Q: What chemical problem does this site on the Photobacterium adhesin pose for a nanobody?

A: It mixes greasy and charged side chains across strand, loop and helix. A binder has to cover the nonpolar surface while leaving nearby charges with water or a partner. All the structures and binding effects discussed here come from computation rather than measurement.

Q: The target sequence is: MYAINNDYYRGEITINTTISGSGVVQGYCWCLSSTSTTITIEIAEDQTIDSESLPLVGYGCSGWIYELPVTFEPDKIEVIIDTAMRLFRENKLIYLPAVTCSCSDL

The starting nanobody is: EVQLVESGGGLVQAGGSLRLSCVASGITISDHVMAWYRQPPGNERDWVATILGDYTFYADSVKGRFTVSRDNAKNTLYLQMNSLEPEDTATYYCWDLIYRIWGQGTLVTVSS

Predicted complex (target, then binder):
């Protein structure tokens, strides 16, 4: 749908029946996914990982996760992302080490 | 130690109101993302409401009837529940996204 580009992070957001997005924050790739009641943002610790290649953090890569219980309100998506990125800069997001890459179909 | 303690639950007739409190200790919650969940008897825990700064979000089933708010001076999260229905019967929990901690819960029973 549209691009976000500011001094701290950048990305693209698509708004349909769900919200999705991807981008870069401080050299780390991030992705955003949603359900009807949750928005999840994952940030990969390994800066060589492409956002298109992101599995869920904790399965295929180490990184940070932000899970927010909300309703679908696309006009508030930027404040949600800004809050997650602020928490990331403040080192307040949950860090998950990689466990196994074997979320493989199991 | 970091704790969340809910209170204010009880028995109320349908159409009534209750205000739940969640007092935080060991942390300052003024800028935290926090939520209320509820667990009806014999069911899974369901999301109720979220507060993120000055923004609030509500599950469709409670929108217009419930209001989440925060009193920074008292380090307390509130849930004002109006027009209660029997389907609102549940144990209500507050949750802090930053620390990923739950309170002990407070039981709300709504009789018809």
């Amino acid at each position: 749908m549209y691009a976000i580009n500011n001094d701290y992070y950048r990305g693209e957001i698509t708004i349909n029946t769900t919200i999705s997005g991807s981008g870069v924050v401080q050299g780390y790739c991030w992705c955003l996914s949603s359900t009807s009641t949750t928005i999840t943002i994952e940030i990969a610790e390994d800066q060589t990982i492409d956002s298109e290649s992101l599995p869920l953090v904790g399965y295929g890569c180490s990184g940070w996760i932000y899970e927010l219980p909300v309703t679908f309100e696309p006009d508030k998506i930027e404040v949600i992302i800004d809050t997650a990125m602020r928490l990331f800069r403040e080192n307040k997001l949950i860090y998950l080490p990689a466990v196994t890459c074997s979320c493989s179909d199991l | 130690e970091v704790q969340l303690v809910e209170s204010g639950g009880g028995l109320v007739q349908a159409g009534g109101s209750l205000r739940l409190s969640c007092v935080a200790s060991g942390i300052t919650i003024s800028d935290h993302v926090m939520a209320w969940y509820r667990q009806p008897p014999g069911n899974e825990r369901d999301w109720v409401a979220t507060i993120l700064g000055d923004y609030t979000f509500y599950a469709d089933s409670v929108k217009g009837r419930f209001t989440v708010s925060r009193d920074n001076a008292k380090n307390t999260l509130y849930l004002q529940m109006n027009s209660l229905e029997p389907e609102d019967t549940a144990t209500y929990y507050c949750w802090d996204l930053i620390y990923r901690i739950w309170g002990q819960g407070t039981l709300v029973t709504v009789s018809s």

Numbering runs sequentially along each chain, not by an antibody scheme. Where do the two meet?

A: The binder's CDR2 loop faces the target helix around Ile80 and the loop before it. CDR1 and CDR3 meet the target strand around Leu68, and the binder's framework Trp47 covers target Pro69, Val70 and Thr71.

Q: What happens on swapping the binder's phenylalanine 57 to proline and alanine 59 to glutamate?

A: Predicted binding is far weaker, with no reliable pose. In CDR2, Phe57 lies against target Val70, Glu73, Lys76 and Ile80, while Ala59 only grazes target Thr71. Proline removes the aromatic ring and constrains the backbone, a likely cost, though the glutamate may contribute.

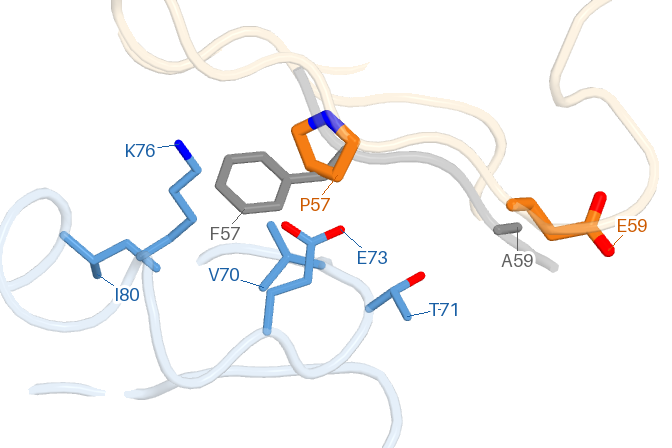
Phenylalanine 57 to proline and alanine 59 to glutamate, with old side chains gray, new ones orange, and target residues including Val70, Thr71 and Ile80 blue. Each close-up shows one of several predicted models, with close polar atoms joined by dashes; a bond that most other predictions lack is treated as absent in the text.

Q: How about phenylalanine 57 to leucine, tryptophan 95 to tyrosine and isoleucine 98 to threonine?

A: That design scores far below the start and cannot be placed with confidence. In CDR3, Trp95 originally rests on target Pro69, and Ile98 on target Leu87. All three swaps shrink a nonpolar contact residue, so the damage may be shared.

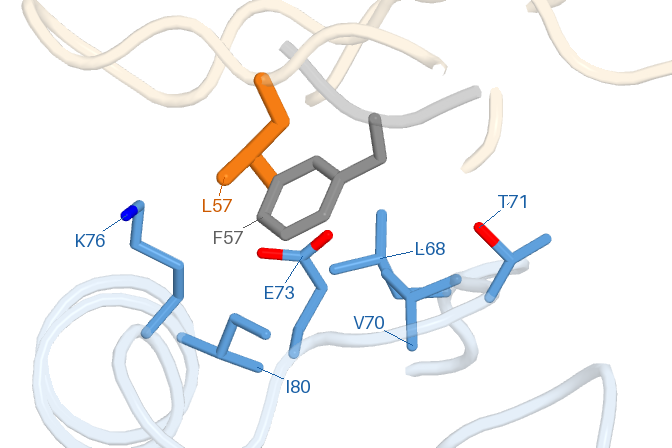
Phenylalanine 57 to leucine, beside target Val70, Lys76 and Ile80.

Q: And leucine 52 to aspartate, tyrosine 55 to threonine and phenylalanine 57 to tyrosine?

A: Predicted binding is much weaker, and the pose is uncertain. The binder's Leu52 covers target Leu68, Ile80 and Thr83, and its Tyr55 leans on target Lys76 and Val79. Together the swaps may make this CDR2 face too polar for the helix.

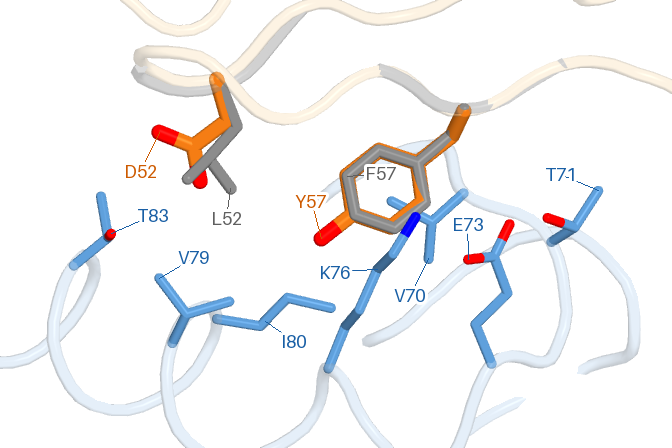
Phenylalanine 57 to tyrosine and leucine 52 to aspartate, overlaid on the earlier pose near target Val70, Ile80 and Thr83.

Q: What does alanine 35 to glycine do?

A: It scores about level with the start, which stays the best design so far. Ala35 in CDR1 just brushes target Pro69, and glycine makes no lasting contact. Binder Tyr37 also leaves Pro69, and binder Leu97 leaves target Leu68, apparently at little cost.

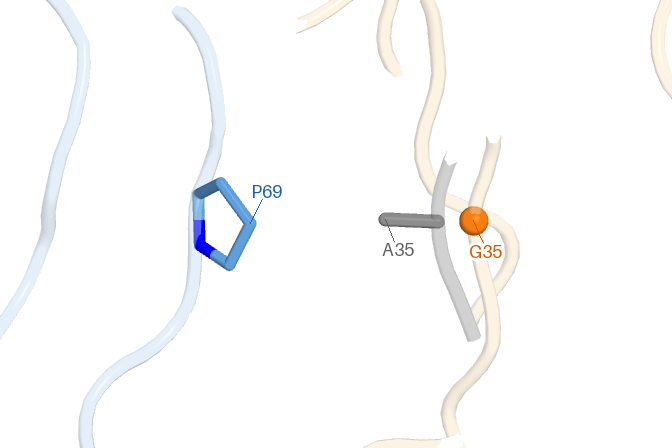
Alanine 35 to glycine, next to target Pro69.

Q: What about leucine 52 to aspartate with alanine 59 to leucine?

A: The pair scores far below the start, without a dependable pose. A charge replaces the leucine beside target Leu68 and Ile80, and extra bulk arrives near target Thr71. Either could be responsible.

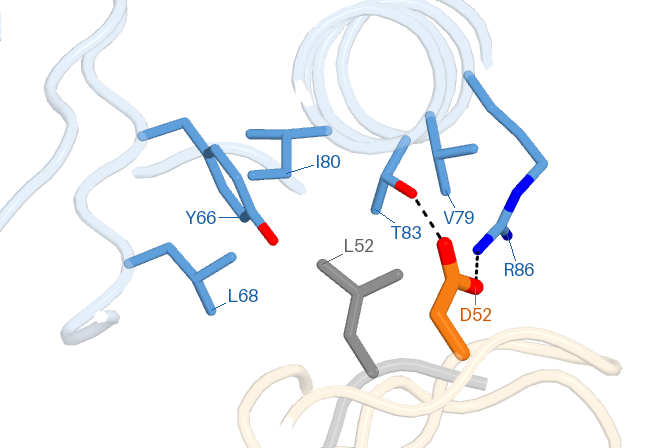
Leucine 52 to aspartate, among target Leu68, Ile80 and Thr83.

Q: And tyrosine 55 to arginine with alanine 59 to serine?

A: Predicted binding is far weaker, and no trustworthy pose emerges. The binder's Tyr55 sits against target Lys76 and Val79, so arginine might bring like charges together. The serine's part cannot be separated here.

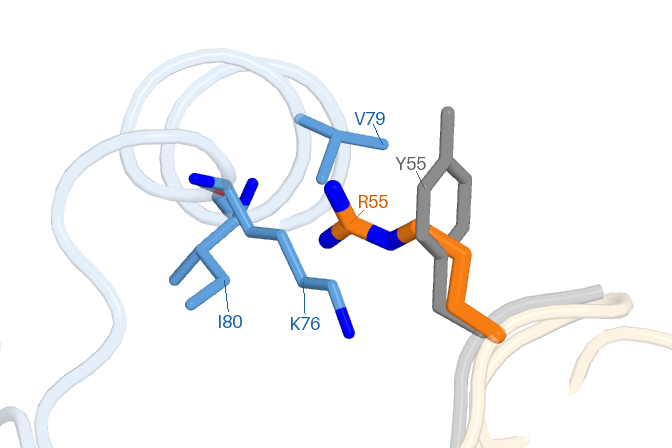
Tyrosine 55 to arginine, overlaid on the earlier pose by target Lys76, Val79 and Ile80.

Q: How do threonine 56 to aspartate and phenylalanine 57 to glutamine fare?

A: They score far below the start, leaving the pose unresolved. Binder Thr56 hardly reaches target Lys76, whereas Phe57 fills the space by target Val70 and Ile80. Trading that ring for a polar amide seems the likelier cause, though the added charge could matter.

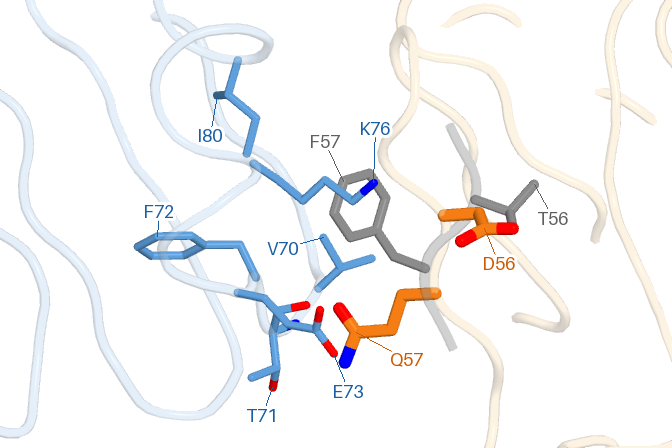
Phenylalanine 57 to glutamine and threonine 56 to aspartate, near target Val70, Lys76 and Ile80.

Q: What about phenylalanine 57 to tryptophan?

A: Predicted binding is stronger, making this the best design so far. Trp57 keeps the contacts with target Val70, Glu73, Lys76 and Ile80 and adds Thr71. Its larger ring probably fills the gap between loop and helix more fully. Binder Leu52 shifts from target Leu68 to Val79, while binder Tyr37 and Leu97 lose target Pro69 and Leu68, respectively.

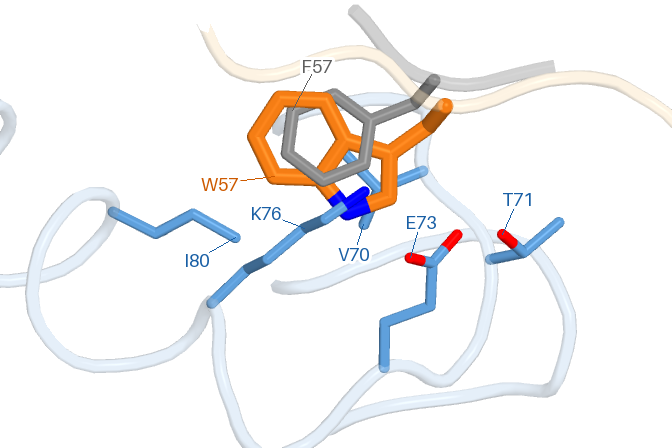
Phenylalanine 57 to tryptophan, with target Val70, Thr71, Glu73, Lys76 and Ile80.

Q: With Trp57 carried forward, what comes of valine 33 to proline and leucine 97 to isoleucine?

A: This scores above the best design so far, and both swaps stay. In CDR1, Pro33 keeps valine's contact with target Leu68 and adds Tyr66. In CDR3, Ile97 meets target Leu68 and Pro69, where leucine meets only Tyr66. A rigid ring and a differently branched chain may fit this nonpolar strand better, but neither earns separate credit.

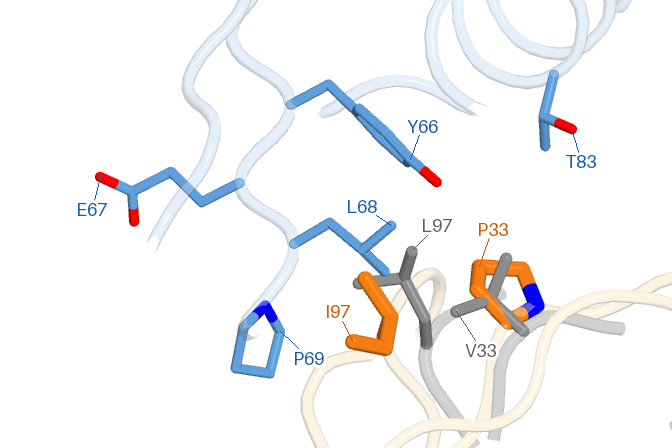
Leucine 97 to isoleucine and valine 33 to proline, along target Tyr66, Leu68 and Pro69.

Q: What does tyrosine 55 to arginine do on its own?

A: It makes predicted binding far weaker, with no credible pose. This single swap is enough to upset the modelled interface, plausibly because a positive group replaces neutral packing against target Lys76 and Val79.

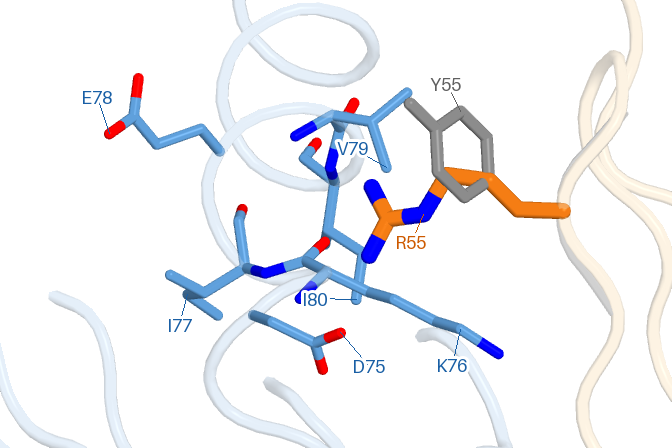
Tyrosine 55 to arginine, overlaid on the earlier pose beside target Lys76, Glu78 and Val79.

Q: And leucine 52 to aspartate, tyrosine 55 to valine and tyrosine 58 to phenylalanine?

A: Predicted binding is stronger, and all three are carried forward. Binder Asp52 gives up target Ile80 but still touches Val79 and Thr83, now hydrogen bonding to the threonine. Val55 retains target Lys76 and Val79, and Phe58, like the tyrosine, only skims target Thr71.

The neighbours adjust too. Binder Pro33 trades target Leu68 for Thr83, Trp57 trades target Thr71 for Leu68, Ile97 gains target Tyr66, and Asp31 loses a salt bridge to target Arg86. Since Asp52 also appears in two designs that score poorly, its value seems to depend on the surrounding residues.

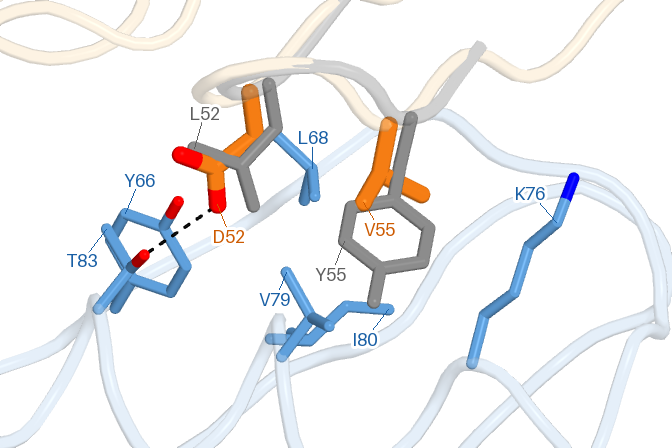
Leucine 52 to aspartate and tyrosine 55 to valine, facing target Lys76, Val79 and Thr83.

Q: How about alanine 35 to leucine with aspartate 52 to glutamate?

A: That scores below the best design so far. Binder Leu35 reaches target Pro69 more fully, and Glu52 keeps the bond to target Thr83 and adds a salt bridge to Arg86. However, Glu52 loses target Val79, Trp57 loses target Leu68 and Glu73, and Pro33 moves from target Tyr66 to Leu68. The longer side chains may nudge the interface out of its fit.

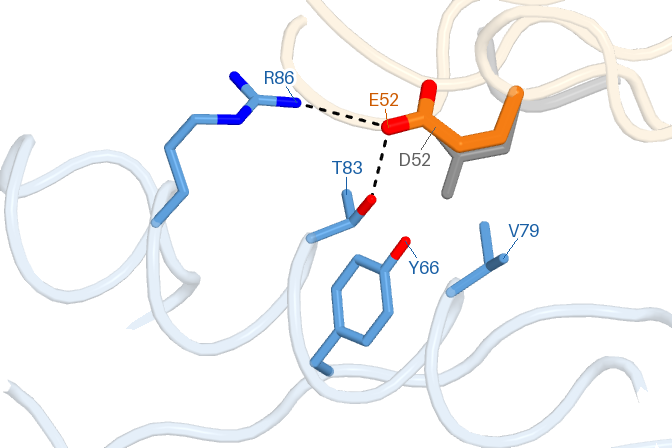
Aspartate 52 to glutamate, near target Val79, Thr83 and Arg86.

Q: What follows from proline 33 to alanine and aspartate 52 to isoleucine?

A: Predicted binding is weaker. Binder Ile52 adds target Leu68 and Ile80 but cannot hydrogen bond to Thr83 through its side chain. Ala33 loses target Thr83 and scarcely reaches Tyr66. Although Asp31 regains its salt bridge, binder Thr50 and Trp57 leave target Leu68, and Ile97 leaves target Pro69. The extra nonpolar contact apparently fails to repay these losses.

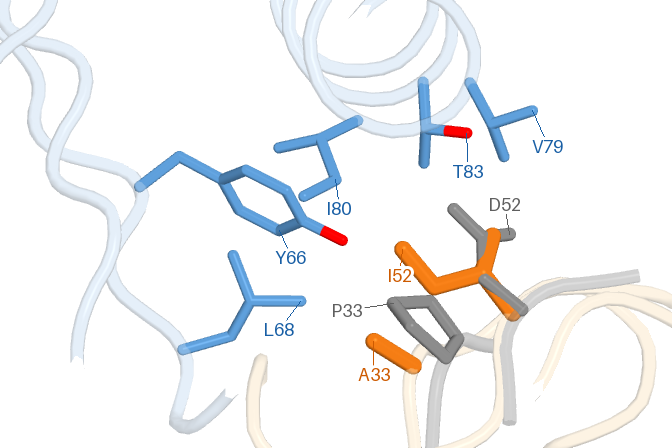
Aspartate 52 to isoleucine and proline 33 to alanine, around target Tyr66, Leu68 and Thr83.

Q: And threonine 50 to serine, tryptophan 57 to arginine and isoleucine 98 to arginine?

A: The design scores far below the best design so far and has no convincing pose. Binder Thr50 touches target Leu68 and hydrogen bonds to the Pro69 backbone, and serine keeps its hydroxyl but drops the methyl. The arginines put charge where Trp57 meets target Lys76 and Ile80, and where Ile98 meets target Leu87 and Lys92. Lost packing and repulsion from the lysines are both plausible.

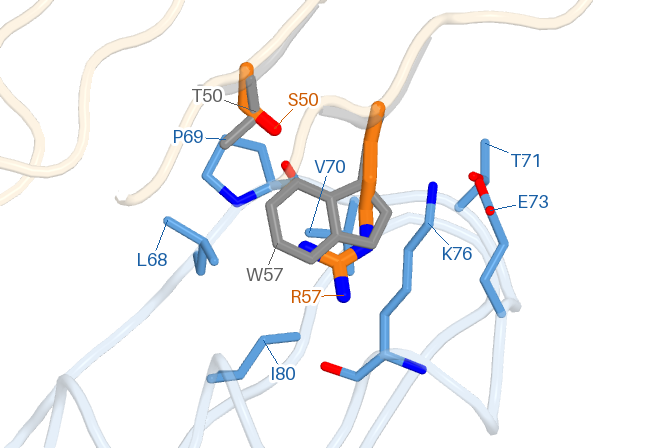
Tryptophan 57 to arginine and threonine 50 to serine, overlaid on the earlier pose near target Leu68, Pro69 and Lys76.

Q: What about threonine 50 to leucine, aspartate 52 to serine and isoleucine 97 to leucine?

A: Predicted binding is much weaker. Binder Leu50 touches target Leu68 and Val70 but lacks the hydroxyl that bonds to the Pro69 backbone. Ser52 only grazes target Val79 and Thr83, and Leu97 makes faint contact with the target strand. Binder Trp47 and Trp57 lose contacts as well, suggesting a general loosening.

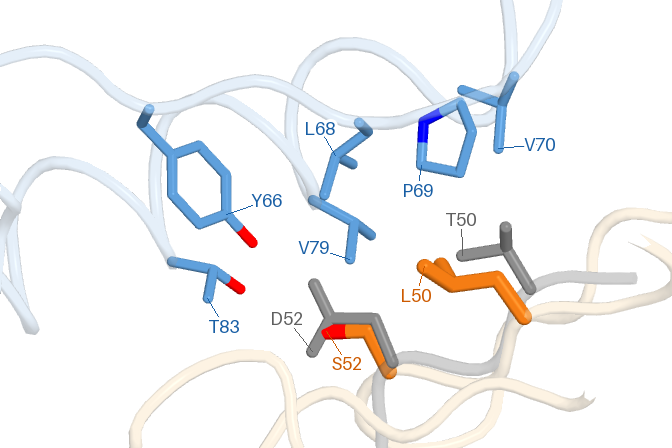
Aspartate 52 to serine and threonine 50 to leucine, beside target Leu68, Pro69 and Thr83.

Q: How do valine 55 to tyrosine, phenylalanine 58 to tyrosine and arginine 100 to lysine fare?

A: Predicted binding is essentially unchanged, and the swaps are not kept. Both tyrosines touch the same target residues as the side chains they replace. In CDR3, Lys100 stays on target Ile94 but lacks arginine's salt bridge to Glu67, and binder Trp57 loses target Leu68. That bridge looks dispensable here, unless the tyrosines compensate.

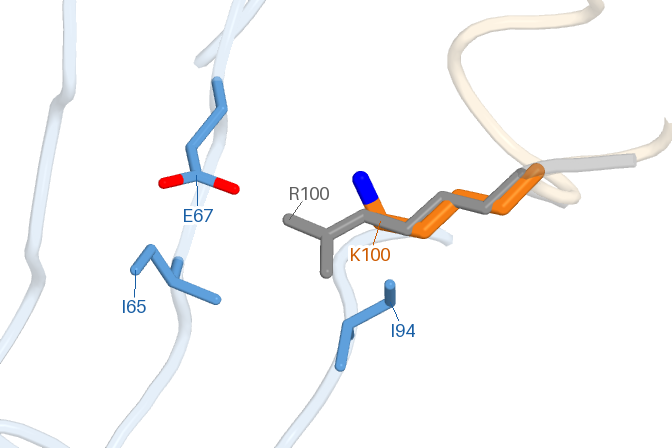
Arginine 100 to lysine, with target Ile65, Glu67 and Ile94.

Q: Which design is best overall?

A: The one carrying Pro33, Asp52, Val55, Trp57, Phe58 and Ile97. It scores far above the start, and its interface is predicted with confidence.

Its sequence is: EVQLVESGGGLVQAGGSLRLSCVASGITISDHPMAWYRQPPGNERDWVATIDGDVTWFADSVKGRFTVSRDNAKNTLYLQMNSLEPEDTATYYCWDIIYRIWGQGTLVTVSS

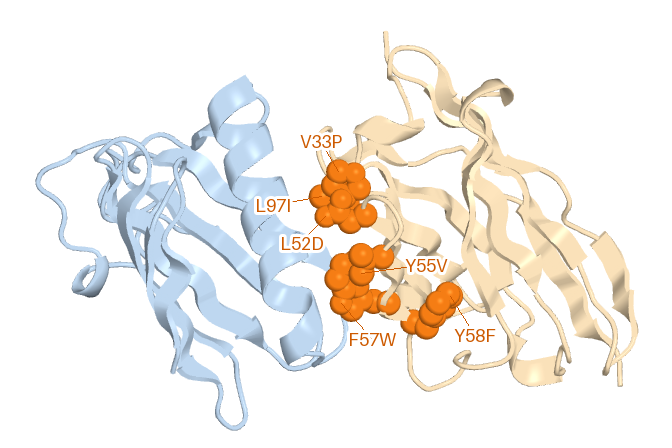
The whole final complex, with the target pale blue, the binder pale orange and side chains that differ from the start as orange spheres.

Q: So what does this target want from a binder?

A: The predictions favor a large aromatic at binder position 57, between target Val70 and Ile80, where tryptophan is the only gain traced to a single swap. Along the target strand they favor compact nonpolar residues, Pro33 and Ile97 as a pair, with binder Trp47 and Thr50 hydrogen bonding to the backbone of target Pro69.

Against the helix, they favor valine or tyrosine at binder position 55 and, given suitable neighbours, a short aspartate at 52 that bonds to target Thr83. Binder Ile98 covers target Leu87, and position 100 appears to accept arginine or lysine.

They disfavor arginine at 55, beside target Lys76, and combinations that remove the ring at 57 or the hydroxyl at 50. An added salt bridge or greasy contact does not seem to help when the packing around it slips.